The target is RNA 2',3'-cyclic phosphodiesterase from Hymenobacteraceae.

Target sequence: MQDTVRLFVAAPLPEALKVYLDEARQEYTDDAVRHIPVQNLHLTLYFIGNVPVQEQGSIRETLRQVAQKHQPFTLELEQLEPGPKARLPRLVWARFRPNAAFTHLSQELTQVLSPTPPRQEKFIPHVTVCRFRKEGTVPRHLSIVAPVTEVLYPVNTLALWKSTLGSPHPVYSVLEEFPLGGE

Starting minibinder sequence: QYPSLSKEDVFDYLHDLILELDEKSGTGTATVSKKDMDALKPYEPYFTAKEIRELLAEIAAALGVELKYDLSQ

The predicted pose of the binder on its target:
């Protein structure tokens, strides 16, 4: 029955980071704010979209090859903040400091997976932790949450994720993990 | 400097929109208003206006929700 699957490439979060983010985002508790299910938290590297189910094999082989060429890296959490614009936010994200290894990995994934590779976009690593309901009512108490001590995100794998549309939120599942720097 | 949204962030917003419109109607219908479409304009650098309409239709179909447009406001 199903001929297509919705895919994206992302790094899963370490458990310690999930615990930190879940605690930190409690600052953003409001009726208009939905917290992303903890199991859905991820660092997006490349959005694939809907593809024919039979294309998964070539996509997985491509991801394996890219992962072998890139070394593990560590991101440093800068802060949680409303975005994309502070005055008119639609979400809350955890922003990480710019990182060359992340940028190079995301750029290569775009080059090898996109049928018409686009111009380079800004590659600032982030994890979306909350989304707002569609109405333009913005909670007025939104603030920046910065870590008191250094919070690190070691990125040791990339993964192929499936998104299944559903209610009250999509169900994300990891189809395969690809260790960075694998032999 | 603020990080850019990902295409995945925008797709998830579109998915939430259909779910919320369906929940509000209670009839298995998501009616997208002009106000809703105007709120989507900042996302056009990620998906064109045509792509956004196509994605909304895909999401609605996958959820078994009837998609309608009422752009009269």
């Amino acid at each position: 029955m199903q001929d297509t699957v919705r895919l994206f490439v992302a790094a899963p979060l370490p458990e310690a980071l999930k615990v930190y983010l879940d605690e930190a985002r409690q600052e953003y508790t409001d009726d208009a704010v939905r917290h992303i299910p903890v199991q859905n938290l991820h660092l997006t590297l490349y959005f694939i979209g809907n593809v024919p189910v039979q294309e998964q094999g070539s996509i997985r082989e491509t991801l394996r090859q890219v992962a072998q060429k890139h070394q593990p890296f560590t991101l440093e959490l800068e802060q949680l903040e409303p975005g994309p614009k502070a005055r008119l936010p639609r979400l809350v994200w955890a922003r990480f400091r710019p990182n060359a290894a992340f940028t190079h990995l995301s750029q290569e994934l775009t080059q090898v997976l996109s049928p018409t590779p686009p111009r380079q976009e800004k590659f600032i690593p982030h994890v979306t932790v909350c989304r707002f309901r569609k109405e333009g009512t913005v909670p007025r108490h939104l603030s920046i949450v910065a870590p008191v001590t250094e919070v690190l995100y070691p990125v040791n794998t990339l993964a192929l994720w499936k998104s299944t549309l559903g209610s009250p939120h999509p169900v994300y599942s990891v189809l395969e993990e690809f260790p960075l720097g694998g032999e | 400097q603020y990080p850019s949204l990902s295409k995945e962030d925008v797709f998830d917003y579109l998915h939430d929109l259909i779910l919320e419109l369906d929940e509000k109607s209670g009839t298995g219908t998501a009616t997208v208003s002009k106000k809703d479409m105007d709120a989507l304009k900042p996302y056009e650098p990620y998906f064109t206006a045509k792509e956004i309409r196509e994605l909304l239709a895909e999401i609605a179909a996958a959820l078994g929700v009837e998609l309608k447009y009422d752009l009269s406001q």

All the structures and binding effects that follow are computed, and none has been measured.

## Mutant 1: D12E and L19V

We begin in the binder's first helix with D12->E and L19->V, which together are predicted to strengthen binding. The longer glutamate keeps aspartate's salt bridge to target R131 and hydrogen bond to target Y172. Valine only grazes target S167, where leucine rested. These contacts don't explain the gain, and neither mutation can be credited alone. Both enter the working design.

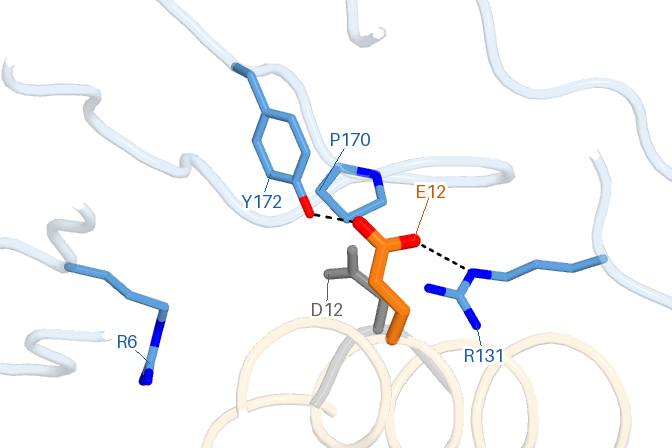
D12->E near target R131 and Y172, with the old side chain gray, the new one orange and target residues blue. These views use one predicted model apiece and draw its polar contacts as dashes; some don't hold up in repeat predictions, and the text doesn't count them.

## Mutant 2: Y13D

With Y13->D, next along the helix, computed binding goes up. Tyrosine lay against target R90, whereas aspartate forms salt bridges with target R90, R131 and K134. A small acid probably suits this positively charged cluster better than an aromatic ring does. We keep it.

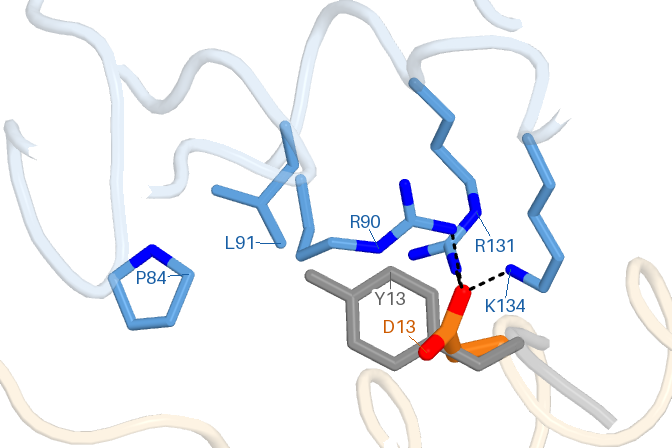
Y13->D with target R90, R131 and K134.

## Mutant 3: A62Y

In helix 3, A62->Y ranks worse than the working design. Tyrosine retains alanine's contact with target L165 and adds a hydrogen bond to its backbone. Elsewhere, though, contacts disappear, including binder E8 against target F8 and binder E58 against target N50. Making room for the ring may shift the binder, and alanine stays.

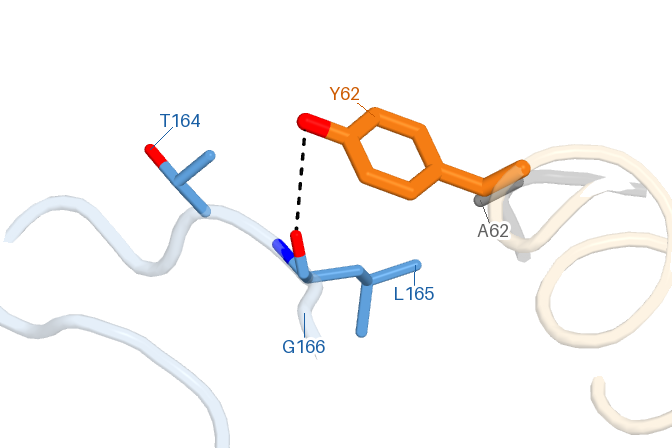
A62->Y beside target T164, L165 and G166.

## Mutant 4: F11M

Back in helix 1, F11->M is predicted to weaken binding. Phenylalanine sits against the target's R6, F47 and L165, and methionine holds on to F47 alone. Both side chains are hydrophobic, so the ring's broad, rigid shape is probably what matters. We stay with phenylalanine.

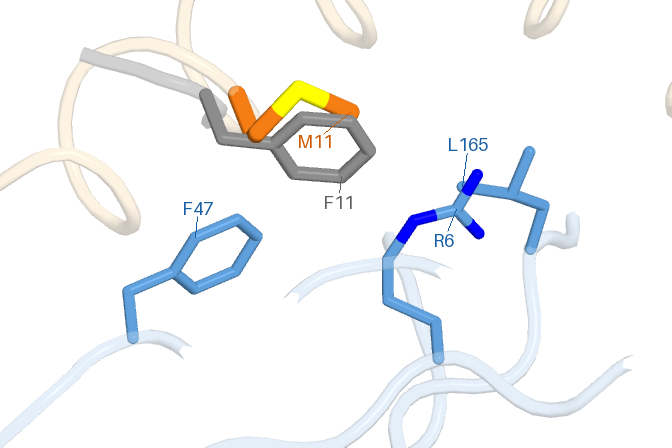
F11->M among target R6, F47 and L165.

## Mutant 5: S4G

S4->G, in the binder's opening loop, is predicted to be advantageous. Serine brushes target W93 and H126, and glycine extends that faint contact to K122 and I124. Meanwhile, binder P3 eases away from target W93 and R95. Glycine's backbone freedom may let the loop settle differently, though the contacts give no clear reason for the gain. It joins the working design.

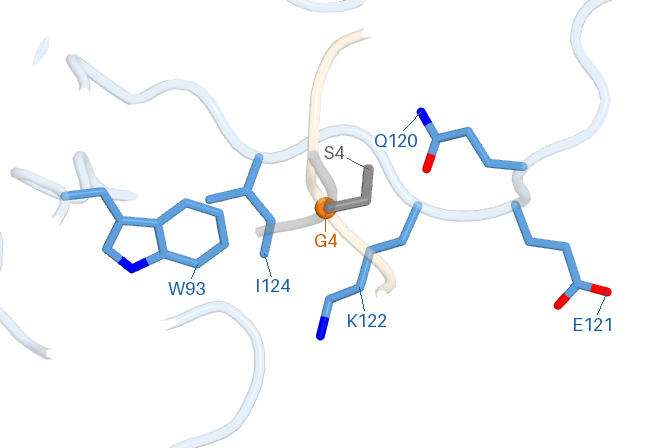
S4->G near target W93, K122 and I124.

## Mutant 6: Y2M

In the same loop, Y2->M leaves computed binding about level. Tyrosine leans on target P84, while methionine finds no lasting partner. Gains elsewhere, such as a hydrogen bond from binder E8 to target H42, may compensate, or the ring may simply contribute little. We retain tyrosine.

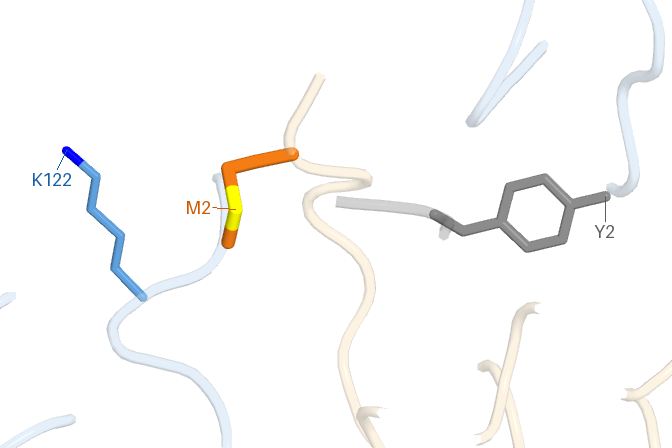
Y2->M with target K122, the old binder overlaid on the new pose.

## Mutant 7: E12R

E12->R reverses a charge on helix 1, and the mutant is predicted to bind more weakly. Glutamate touches target R131 and hydrogen-bonds to target Y172. Arginine reaches target P170, but loses that bond and brings its positive charge close to R131. Repulsion is a likely cause, and the working design keeps glutamate.

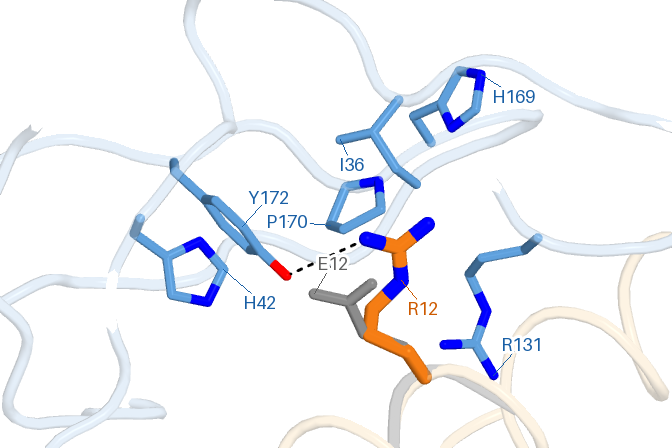
E12->R beside target R131, P170 and Y172.

## Mutant 8: A62E

Returning to helix 3, A62->E is predicted to be tolerated, with no clear change in rank. Glutamate preserves the contact with target L165, hydrogen-bonds to its backbone and forms a salt bridge with target R6. The cost of taking water away from a charged group may cancel those additions. We leave alanine in place.

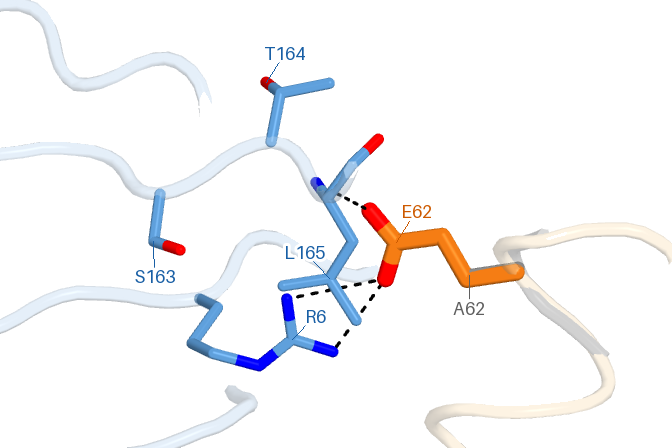
A62->E with target R6 and L165.

## Mutant 9: E8Q

With E8->Q in helix 1, the binder is predicted to bind more tightly. Like glutamate, glutamine nestles against target F8, T44 and F47 and hydrogen-bonds to target Y172. Since those contacts are unchanged, a plausible reading is that this partly aromatic pocket accepts a neutral amide more readily than a charge. Farther along, target R34 switches its salt bridge from binder D16 to binder E23. Glutamine is carried forward.

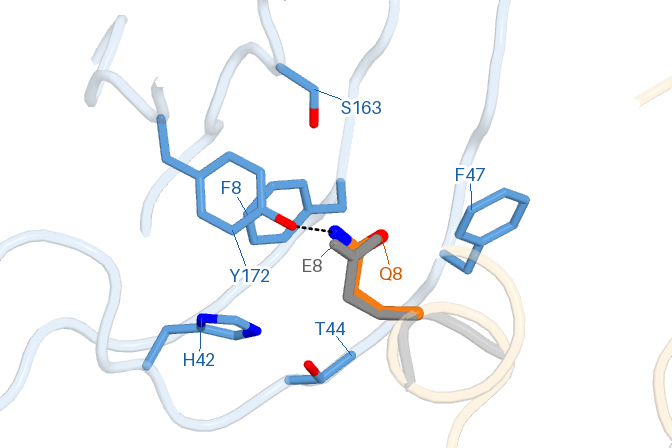
E8->Q among target F8, T44, F47 and Y172.

## Mutant 10: S6R and D16L

S6->R in the opening loop and D16->L in helix 1 together rank about even with the working design. Serine touched target T44, while arginine also reaches target L45 and F123 and hydrogen-bonds to the backbone of T44 and L45. Leucine gives up aspartate's salt bridge to target R131, lying instead against that residue, R34 and K134. A gain could be masking a loss, but the pair can't tell us. Neither is kept.

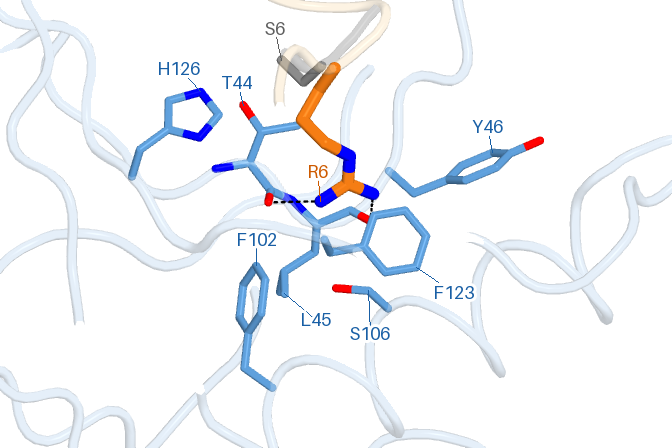
S6->R near target T44, L45 and F123.

## Mutant 11: E12R

E12->R comes up again, now with Q8 in the binder, and is predicted to be severely damaging. Glutamate lay against target R131 and Y172, hydrogen-bonding to the latter. With arginine the binder cannot be placed reliably, so we have no new contacts to interpret. Repulsion from R131 remains a reasonable inference, and glutamate stays.

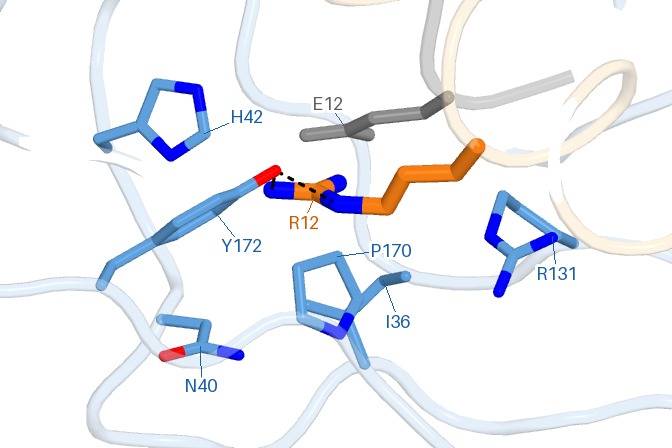
E12->R with target H42, R131 and Y172.

## Mutant 12: E20D and A39L

Pairing E20->D in helix 1 with A39->L in helix 2 makes little difference to computed binding. The shorter acid keeps the salt bridge to target R34 and the hydrogen bond to target K134's backbone, but no longer rests on target R133. At position 39, alanine skimmed target R90 and leucine has no persistent contact. The surviving polar bonds may be enough here. We adopt neither mutation.

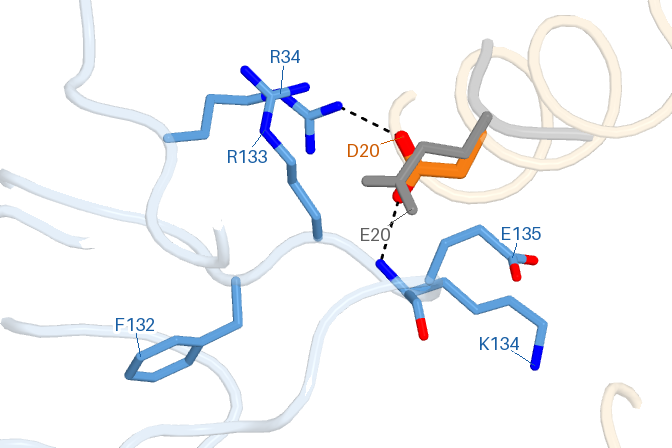
E20->D beside target R34, R133 and K134.

## Mutant 13: D38E

D38->E, in helix 2, is predicted to be neutral. Neither acid engages the target consistently and the charge is the same, which probably explains the result. The working design is unchanged.

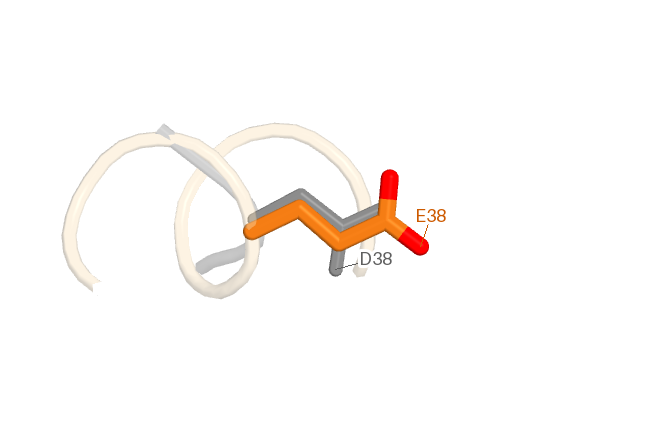
D38->E, with no target residue near enough to draw.

## Mutant 14: Y2F

Y2->F removes a hydroxyl from the opening loop, and the rank hardly moves. Either ring lies against target P84 and K85, with phenylalanine also reaching target R90. The hydroxyl therefore seems dispensable, although we continue with tyrosine.

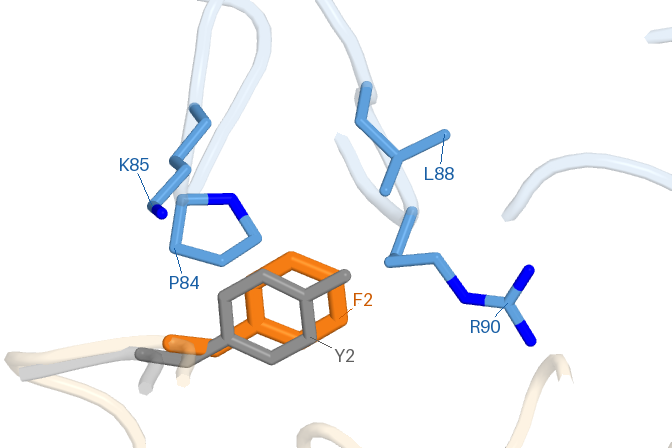
Y2->F near target P84, K85 and R90.

## Mutant 15: P3R

Next door, P3->R is predicted to be tolerated without benefit. Proline makes glancing contact with target W93, Q120 and I124, and arginine does likewise with target P84 and W93. Neither appears to anchor the loop, and proline remains.

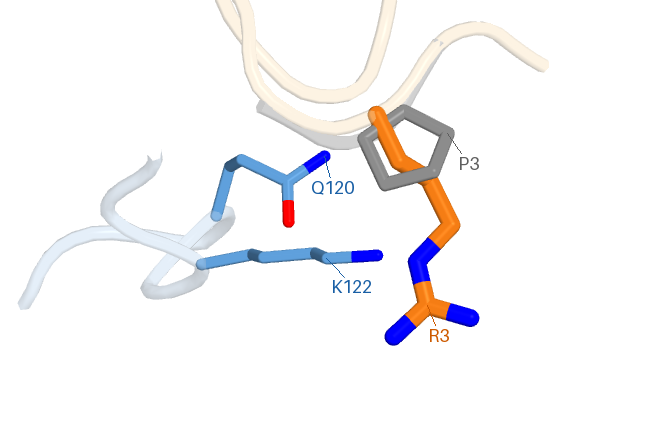
P3->R with target Q120 and K122.

## Mutant 16: L5W

After L5->W, also in that loop, computed binding holds steady. Leucine already covers target P84 and W93, and tryptophan spreads onto target R90 and L91 too. But neighbouring contacts drop away, including binder S6 with target T44 and binder D9 with target L91. The extra bulk may merely trade one contact for another, and we keep leucine.

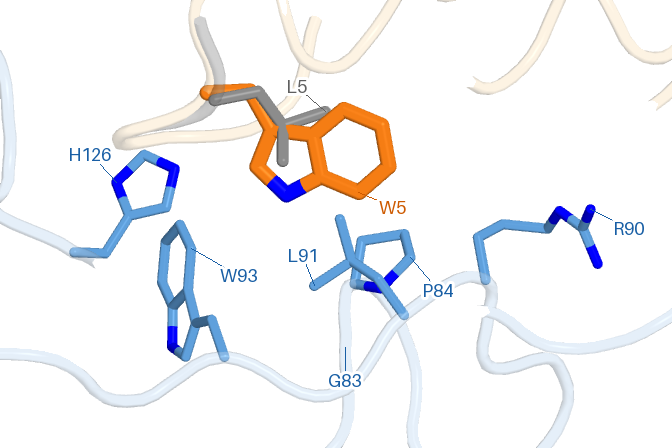
L5->W among target P84, R90, L91 and W93.

## Mutant 17: K7Q

At the start of helix 1, K7->Q ranks much the same as the working design. Both side chains lie along target F47, suggesting that their hydrocarbon portions make the contact and the charge matters little. Lysine stays.

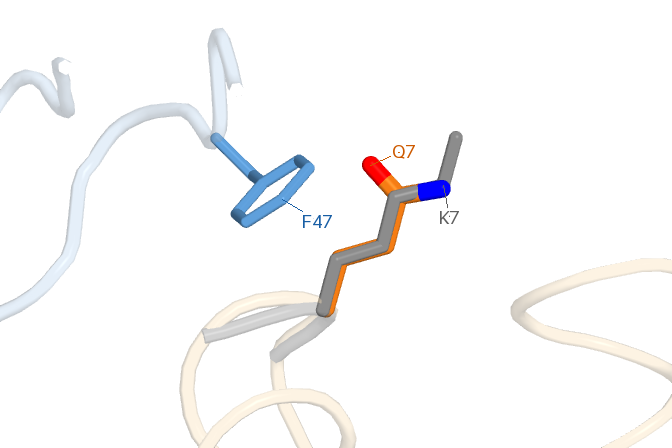
K7->Q beside target F47.

## What this target wants

The best design carries S4->G, E8->Q, D12->E, Y13->D and L19->V. It ranks far better than the start, and its interface is predicted with confidence.

Its sequence is: QYPGLSKQDVFEDLHDLIVELDEKSGTGTATVSKKDMDALKPYEPYFTAKEIRELLAEIAAALGVELKYDLSQ

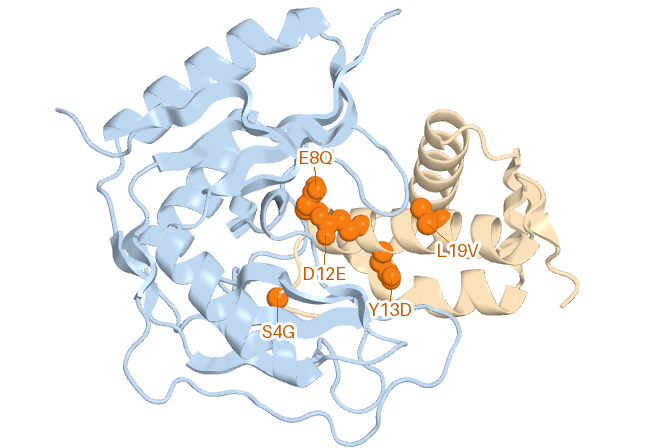
The whole final complex, with the target pale blue, the binder pale orange and the side chains that differ from the start as orange spheres.

Helix 1 carries most of the modelled interface, and the predictions favor acids where it faces the target's basic patch. Binder D13 pairs with target R90, R131 and K134, while binder E12 sits by target R131 and Y172. Binder D16, E20 and E23 add salt bridges, and binder D9 hydrogen-bonds to target H126 and T128, though no mutant isolates their value.

Around target F47, the preference turns to uncharged side chains: glutamine at binder position 8 and an aromatic ring at 11. In the opening loop, glycine is favored over serine at 4. The substitutions tried at binder positions 2, 3, 5, 7 and 38 make little predicted difference.

The predictions argue against arginine at binder position 12 above all, and also against methionine at 11 and tyrosine at 62. Extra contacts at 5 and 62 bring no computed gain, so what they favor overall is a side chain whose charge and shape match the patch it faces.